A glycine, flanked by threonines in a loop with two lysines at one end and an arginine at the other, was the landmark of this site. The target was a thioesterase from Betaproteobacteria, and the binder was a nanobody, numbered here sequentially along its chain rather than by an antibody scheme. All structures and binding outcomes were computational estimates, and none was measured.

Target sequence: MRKRSDIFTELEIKIPFFDVDSLHIVWHGNYIKYFEMARCQLLSLLNYDYNIMREKGYMWPVVGVEVKYIQPCLFDMDVVIRADLVEWESKLKVNYLVYDKKTGTRLTRGSTTQVAVSLETREMQFVTPESWQNAVKQYLEAKA

Starting nanobody: EVQLVESGGGLVQAGGSLRLSCVASGIDISDDLMAWYRQPPGNERDWVATIKGTTTYYADSVKGRFTVSRDNAKNTLYLQMNSLEPEDTATYYCWDNDDDIWGQGTLVTVSS

Here is the predicted structure of the unmutated complex.
Amino acid sequence: MRKRSDIFTELEIKIPFFDVDSLHIVWHGNYIKYFEMARCQLLSLLNYDYNIMREKGYMWPVVGVEVKYIQPCLFDMDVVIRADLVEWESKLKVNYLVYDKKTGTRLTRGSTTQVAVSLETREMQFVTPESWQNAVKQYLEAKA
Amino acid sequence: EVQLVESGGGLVQAGGSLRLSCVASGIDISDDLMAWYRQPPGNERDWVATIKGTTTYYADSVKGRFTVSRDNAKNTLYLQMNSLEPEDTATYYCWDNDDDIWGQGTLVTVSS
């Protein structure tokens, strides 16, 4: 199921040779790497990257990953990874779509879920940090 | 609700031209990746052309003969088909990648 968000980014990559396995397709685990690359770009867009997360006293472990493979990516394909921030108040949830840049063919879907964990107390936060929610609000206000 | 409606298909002689239209309702397609596909009789659906923003891509079999374009004011996607050949005979479908929505198709028949 695809969910769109007003908070999204698209990252273009060309599939490198070393990501391809012995079946001449992208090894299934590399999609999680592609998701993270797009998520990093999304967080930079919000001015709240992993360095800022640490500065604010939180780590943000991934607690869930879903991947659904539709069609294989091949070496040297131009693909787009779209990342949509779909939840930010209780957790950081991002939905992903990998598609062929030229044809739009849907190749892989996925999602990641992260929660904030206090570096000081080691406790999971049921509500995301105020600094994070403010970063999201500032982005939405500047976009309006 | 959201739909894509193709029109402009019909019978045309080889070497002729035809312009297909795809009108979108319920969504704004101005920034979407939009594509044309075609399904020849008894065959699988093949990619024809894509537009995203001002960038366009074409299948090798139609490059130089077909032009995809978009009129944002009319929320409409176009396919201009020139120098038509009998091999271009197919049902042509409009597709919105962002919402994964297909039109009903419009039949193009190219006679020799």

In the starting model, the binder's Leu33, Tyr37, Trp47, Thr50, Tyr57, Trp95 and Asn97 gathered around the target loop from Lys101 to Arg106, with the glycine, Gly104, near its middle. The binder's Lys52 paired with target Glu10, and its CDR3 aspartates at 98, 99 and 100 faced a group of target arginines. Each variant was built on and compared with the parent sequence, meaning the best design up to that point.

## Variant 1: Y57F/N97A

Against the parent sequence, the Y57F/N97A variant lost heavily on predicted affinity. The binder's Tyr57, in CDR2, had rested against target Lys101 and Lys102. Its Asn97, in CDR3, had hydrogen-bonded to the backbone of target Gly104 and, through its own backbone, to Arg106. Both replacements removed polar groups, but the variant could not be placed reliably on the target, and their effects could not be separated.

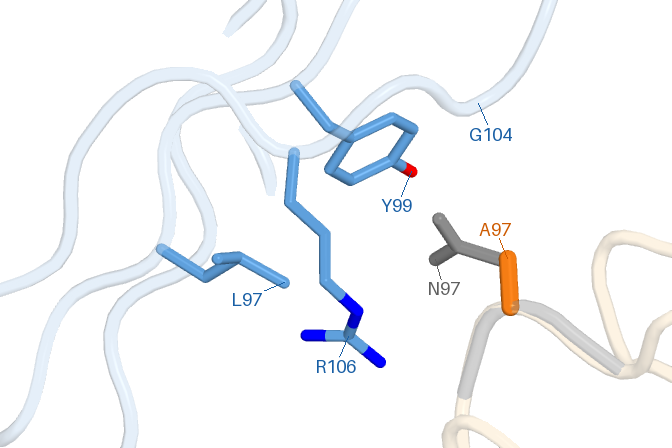
N97A is overlaid on the earlier design's pose near target Leu97, Tyr99, Gly104 and Arg106, with the old side chain gray, the new one orange and target residues blue. Only one of the repeated predictions is pictured each time, with dashes for its possible hydrogen bonds; the text follows the consensus of the predictions, so the two can differ.

## Variant 2: K52V/D100Q

With the parent sequence as the baseline, K52V/D100Q sharply lowered predicted affinity. The binder's Lys52, in CDR2, had formed a salt bridge with target Glu10, and its Asp100 another with target Arg106. Neither valine nor glutamine could supply those charges. With no trustworthy model of the complex, it remained unclear which replacement mattered, or whether charge was the cause.

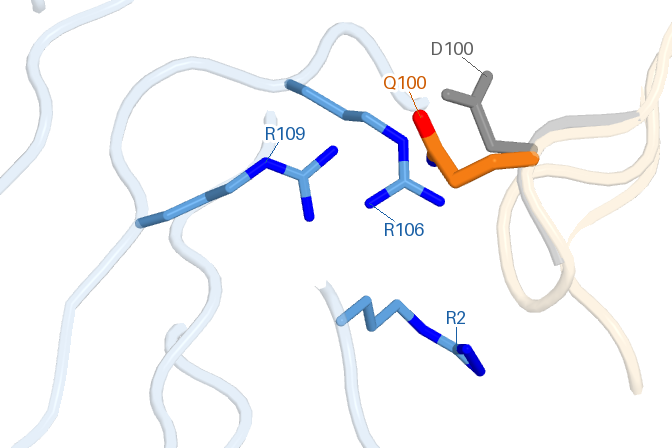
D100Q is overlaid on the earlier design's pose near target Arg2, Arg106 and Arg109.

## Variant 3: Y57H

The computed effect of Y57H was strongly unfavorable for binding. This replacement alone left the nanobody without a dependable placement. The binder's tyrosine had offered a broad ring to target Lys101 and Lys102, and histidine, being smaller and more polar, may have been a poor surface for the hydrocarbon stems of those lysines.

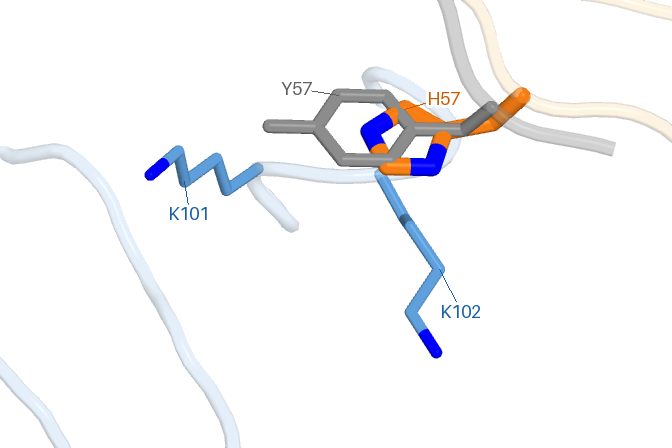
Y57H is shown with target Lys101 and Lys102.

## Variant 4: D98K

Following D98K, the target was predicted to be bound about as well as by the parent sequence, which was retained. The binder's Asp98 had made salt bridges with target Arg4 and Arg82. Lysine lay along both arginines, close to the like charge of Arg82, but found a salt bridge with target Asp84. Its backbone hydrogen bond moved from target Arg2 to Arg106.

Elsewhere, the binder's Asp32 paired with target Arg4, while its Tyr37 and Trp47 lost contacts with target Thr103 and Lys102, respectively. Gains and losses may have cancelled, and a negative charge at position 98 appeared dispensable.

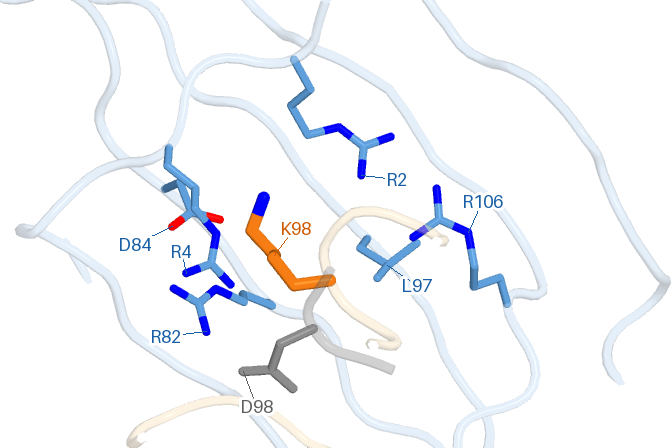
D98K is shown with target Arg2, Arg4, Arg82, Asp84, Leu97 and Arg106.

## Variant 5: K52R

Computed against the parent sequence, K52R came out negative for binding. Arginine kept the salt bridge with target Glu10, and the binder's Asn97 and Asp98 gained backbone hydrogen bonds to target Arg4. However, the binder's Tyr57 lost contact with target Lys101. The bulkier guanidinium group may have shifted CDR2; keeping the charge was not enough.

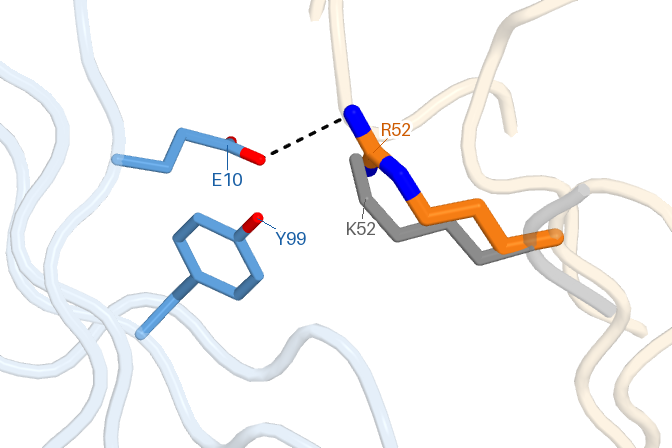
K52R is shown with target Glu10 and Tyr99.

## Variant 6: Y57F

On its own, Y57F lost to the parent sequence on predicted affinity. Phenylalanine still lay against target Lys101 and Lys102, so the contacts did not explain the decline, though the result implied some role for the tyrosine hydroxyl. The loss was smaller than in Variant 1, suggesting that N97A had added to the damage there.

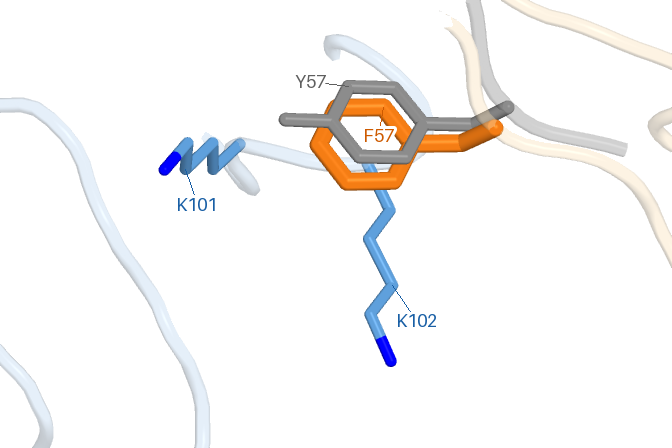
Y57F is shown with target Lys101 and Lys102.

## Variant 7: D32Y/N97V

Relative to the parent sequence, D32Y/N97V lowered predicted affinity. In CDR1, the binder's Asp32 had lacked a consistent partner, whereas tyrosine lay against target Arg4 and hydrogen-bonded to it. The binder's Val97 touched target Gly104 and kept the backbone bond to Arg106, but its nonpolar side chain could not hydrogen-bond to the glycine backbone. The binder's Leu33 also drew away from Gly104. A looser hold on the loop was a plausible cause, although neither replacement was tested alone.

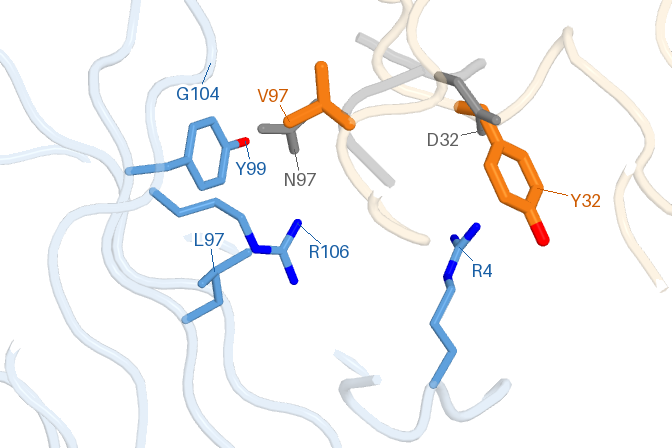
N97V and D32Y are shown with target Arg4, Leu97, Tyr99, Gly104 and Arg106.

## Variant 8: D98Q/D100T

The computed effect of D98Q/D100T was favorable for binding, and this variant became the parent sequence. The binder's Gln98 gave up the salt bridges with target Arg4 and Arg82 but lay along both residues, hydrogen-bonded to Arg2 and made a backbone bond to Arg106. The binder's Thr100 only grazed Arg106, where aspartate had formed a salt bridge. The binder's Asp32 paired with target Arg4, and its Asn97 met target Tyr99 while losing the hydrogen bond to Gly104. Its Tyr57 left target Lys101.

Exposed salt bridges often yield little once the cost of shedding water is paid, and thinning a run of aspartates may have eased repulsion within CDR3. Neither replacement could be credited individually.

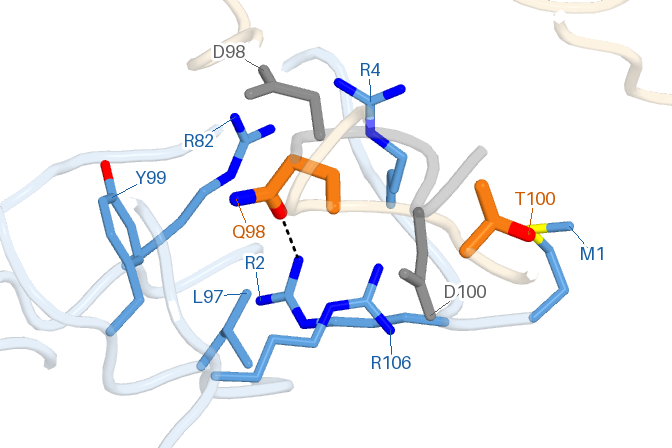
D98Q and D100T are shown with target Met1, Arg2, Arg4, Arg82, Leu97, Tyr99 and Arg106.

## Variant 9: D31E

After D31E, the target was expected to be bound about as well as by the new parent sequence, and the replacement was not kept. Both acids at this CDR1 position only brushed target Phe8, so the added length found no partner. Small shifts elsewhere, including the return of the hydrogen bond from the binder's Asn97 to target Gly104, brought no net predicted benefit.

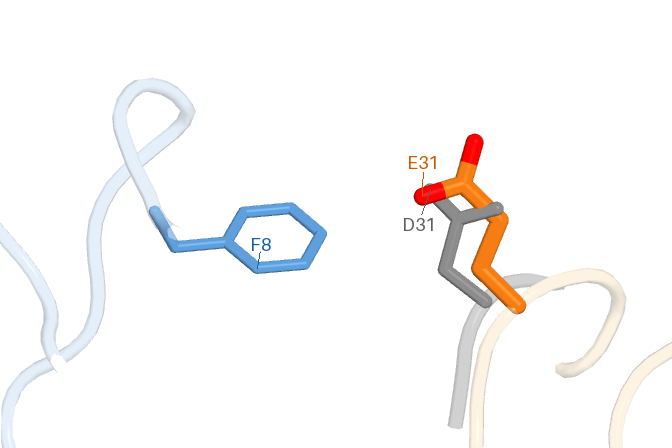
D31E is shown with target Phe8.

## Variant 10: L33V/D99E

Computed against the parent sequence, L33V/D99E was negative for binding. The binder's Leu33 had spanned target Tyr99 and Gly104, whereas the shorter valine reached only Tyr99. The binder's Asp99, paired with target Arg4 in this parent, became a glutamate that merely skimmed target Met1 and Arg106.

The binder's Thr50 and Lys52 gained hydrogen bonds, but its Asn97 came away from target Tyr99 and Gly104, and its Tyr37 from Thr103. Poorer filling beside the glycine, the missing salt bridge, or both could have been responsible.

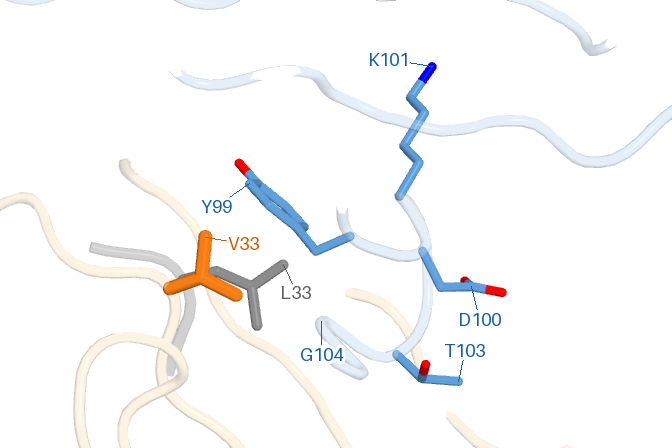
L33V is shown with target Tyr99, Asp100, Lys101, Thr103 and Gly104.

## Variant 11: N97Q

The N97Q variant won on predicted affinity and became the parent sequence. The binder's Asn97 had touched target Tyr99 and Gly104, with a backbone bond to Arg106. Glutamine lost that bond but lay against all three residues and hydrogen-bonded to the Gly104 backbone. Its extra methylene probably let the amide reach the loop while adding contact surface.

The binder's Lys52 also gained a hydrogen bond to target Tyr99, and its Tyr57 returned to Lys101. Its Gln98 let go of target Arg2, Arg82 and Arg106, which suggested that those contacts were secondary.

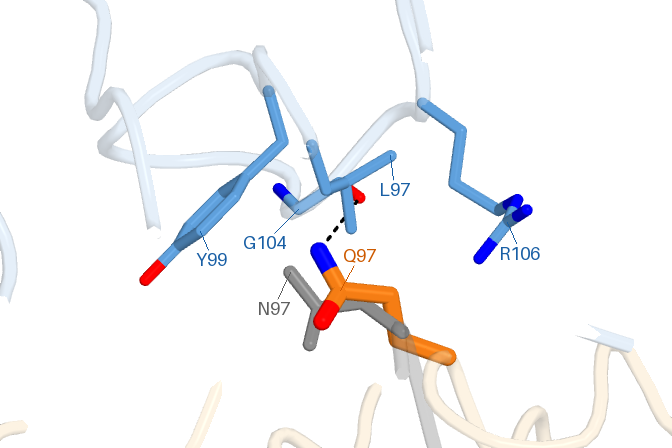
N97Q is shown with target Leu97, Tyr99, Gly104 and Arg106.

## Variant 12: D31K/K52N

With the parent sequence as the baseline, D31K/K52N left predicted affinity about level and was not adopted. The binder's Lys31 formed a salt bridge with target Asp6, where aspartate had made no lasting contact. The binder's Asn52 lost the salt bridge with target Glu10 but preserved the hydrogen bond to Tyr99, and its Gln97 added contacts with target Arg4 and Leu97. Either the gains offset the loss or the Glu10 pairing had contributed little.

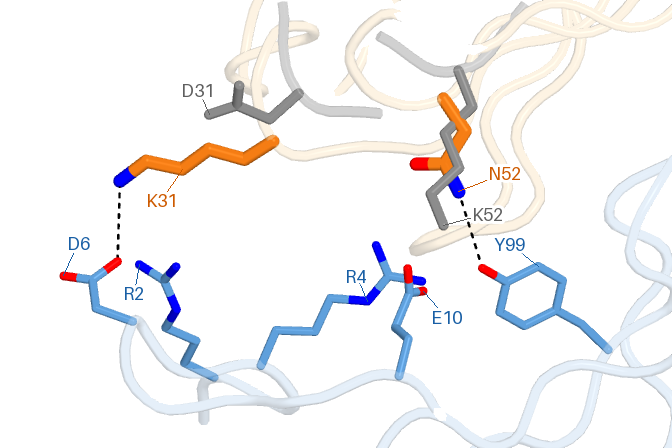
K52N and D31K are shown with target Arg2, Arg4, Asp6, Glu10 and Tyr99.

## Variant 13: W95F

The computed effect of W95F was unfavorable for binding. The binder's Trp95, in CDR3, had rested on target Gly104, but phenylalanine made no sustained contact with the target, and the binder's Gln97 slipped off Arg106. Glycine has no side chain to reach out with, so the larger indole ring was probably needed to close the gap.

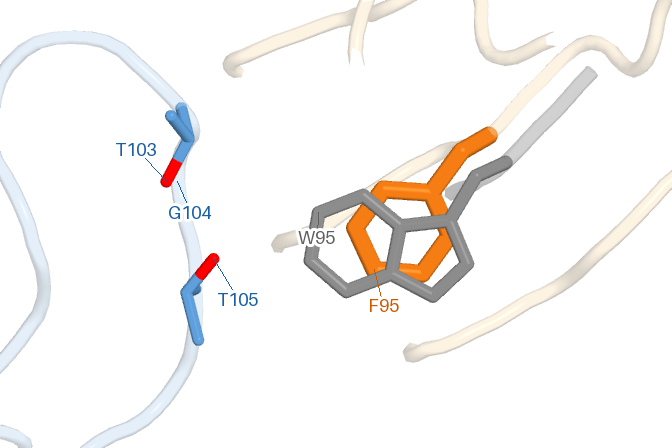
W95F is shown with target Thr103, Gly104 and Thr105.

## Variant 14: D31K

With D31K alone, the target was predicted to be bound about as well as by the parent sequence, which stayed in place. The binder's Lys31 made a backbone hydrogen bond to target Arg4, but the salt bridge with Asp6 did not recur. Together with D31E, this suggested a peripheral position that accepted either charge.

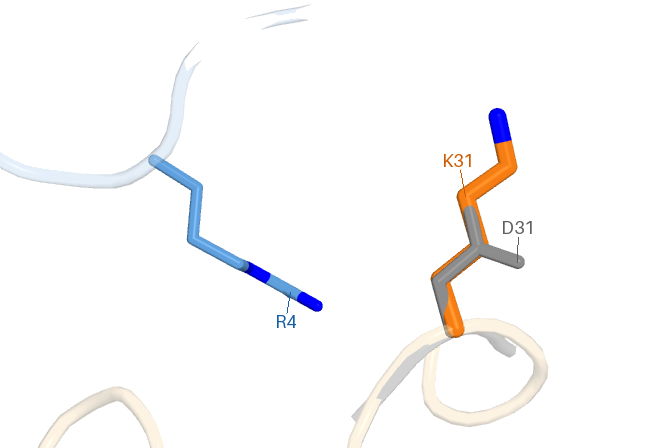
D31K is shown with target Arg4.

## Variant 15: T100S

Computed against the parent sequence, T100S was flat for binding and was not carried forward. Serine sat against target Arg106, which threonine had only grazed, and the binder's Gln97 regained a backbone bond to that arginine. The threonine methyl group apparently mattered little.

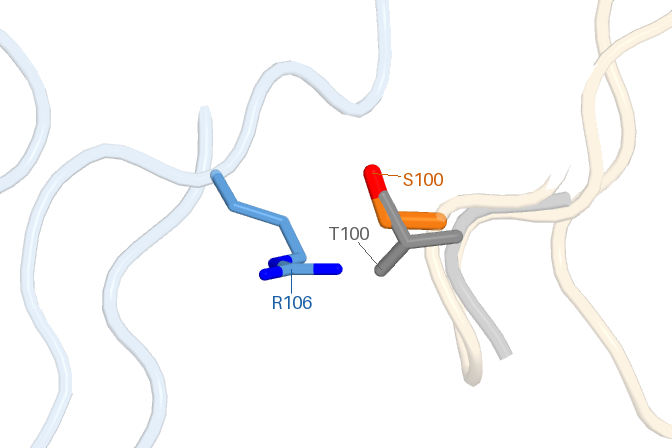
T100S is shown with target Arg106.

## Variant 16: K52N/T100D

The K52N/T100D variant roughly tied on predicted affinity, leaving the parent sequence unchanged. The binder's Asn52 again kept the hydrogen bond to target Tyr99 without pairing with Glu10, while its Asp100 restored the salt bridge with target Arg106. One ion pair may have stood in for the other, or both may have been minor.

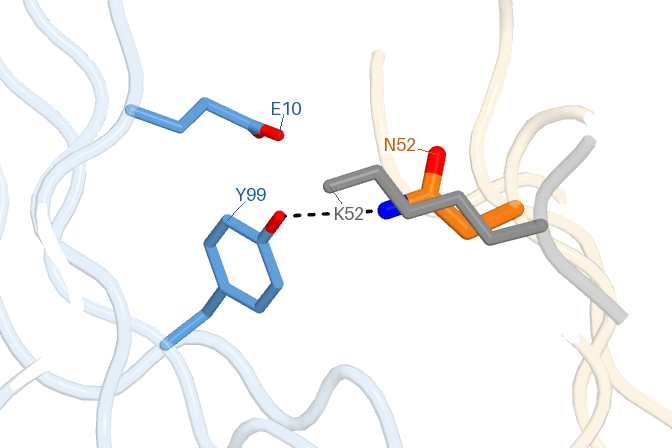
K52N is shown with target Glu10 and Tyr99.

## The resulting design

The best design carried N97Q/D98Q/D100T. It was predicted to bind far better than the starting nanobody, although its modelled interface was only moderately certain.

Final nanobody: EVQLVESGGGLVQAGGSLRLSCVASGIDISDDLMAWYRQPPGNERDWVATIKGTTTYYADSVKGRFTVSRDNAKNTLYLQMNSLEPEDTATYYCWDQQDTIWGQGTLVTVSS

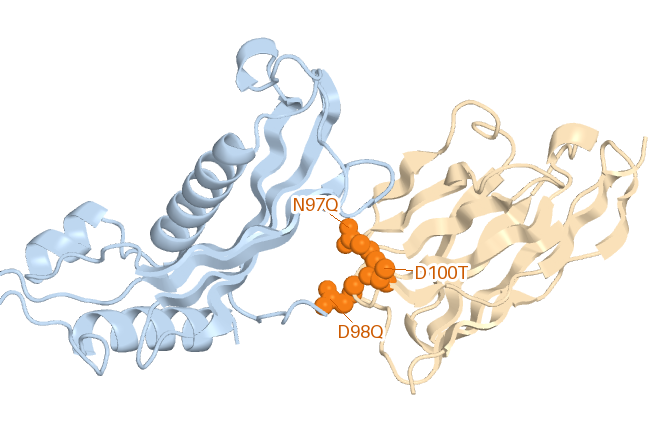
The whole final complex is shown with the target pale blue, the binder pale orange and the side chains that differ from the start as orange spheres.

## What the target wanted

The predictions favored a close fit around the target loop from Lys101 to Arg106 and the neighboring Tyr99. On the binder, that meant a large ring, Trp95, over target Gly104; an amide with enough reach, Gln97, at the glycine's backbone; and Tyr57 against target Lys101 and Lys102. The binder's Leu33 spanned target Tyr99 and Gly104, though it was only replaced as part of a pair. Its Trp47 and Thr50 also held the loop but were never varied.

Charge matching was a weaker guide. The neutral, polar Gln98 and Thr100 were favored together over aspartates, despite the target arginines nearby, and binder positions 31 and 100 tolerated several side chains. Binder position 52 accepted lysine or, in paired replacements, asparagine, both able to hydrogen-bond to target Tyr99.

The predictions argued against phenylalanine at binder position 95, phenylalanine or histidine at 57, and arginine at 52. On the less direct evidence of paired replacements, they also discouraged valine at 33 or 52, alanine or valine at 97, tyrosine at 32, glutamate at 99 and glutamine at 100.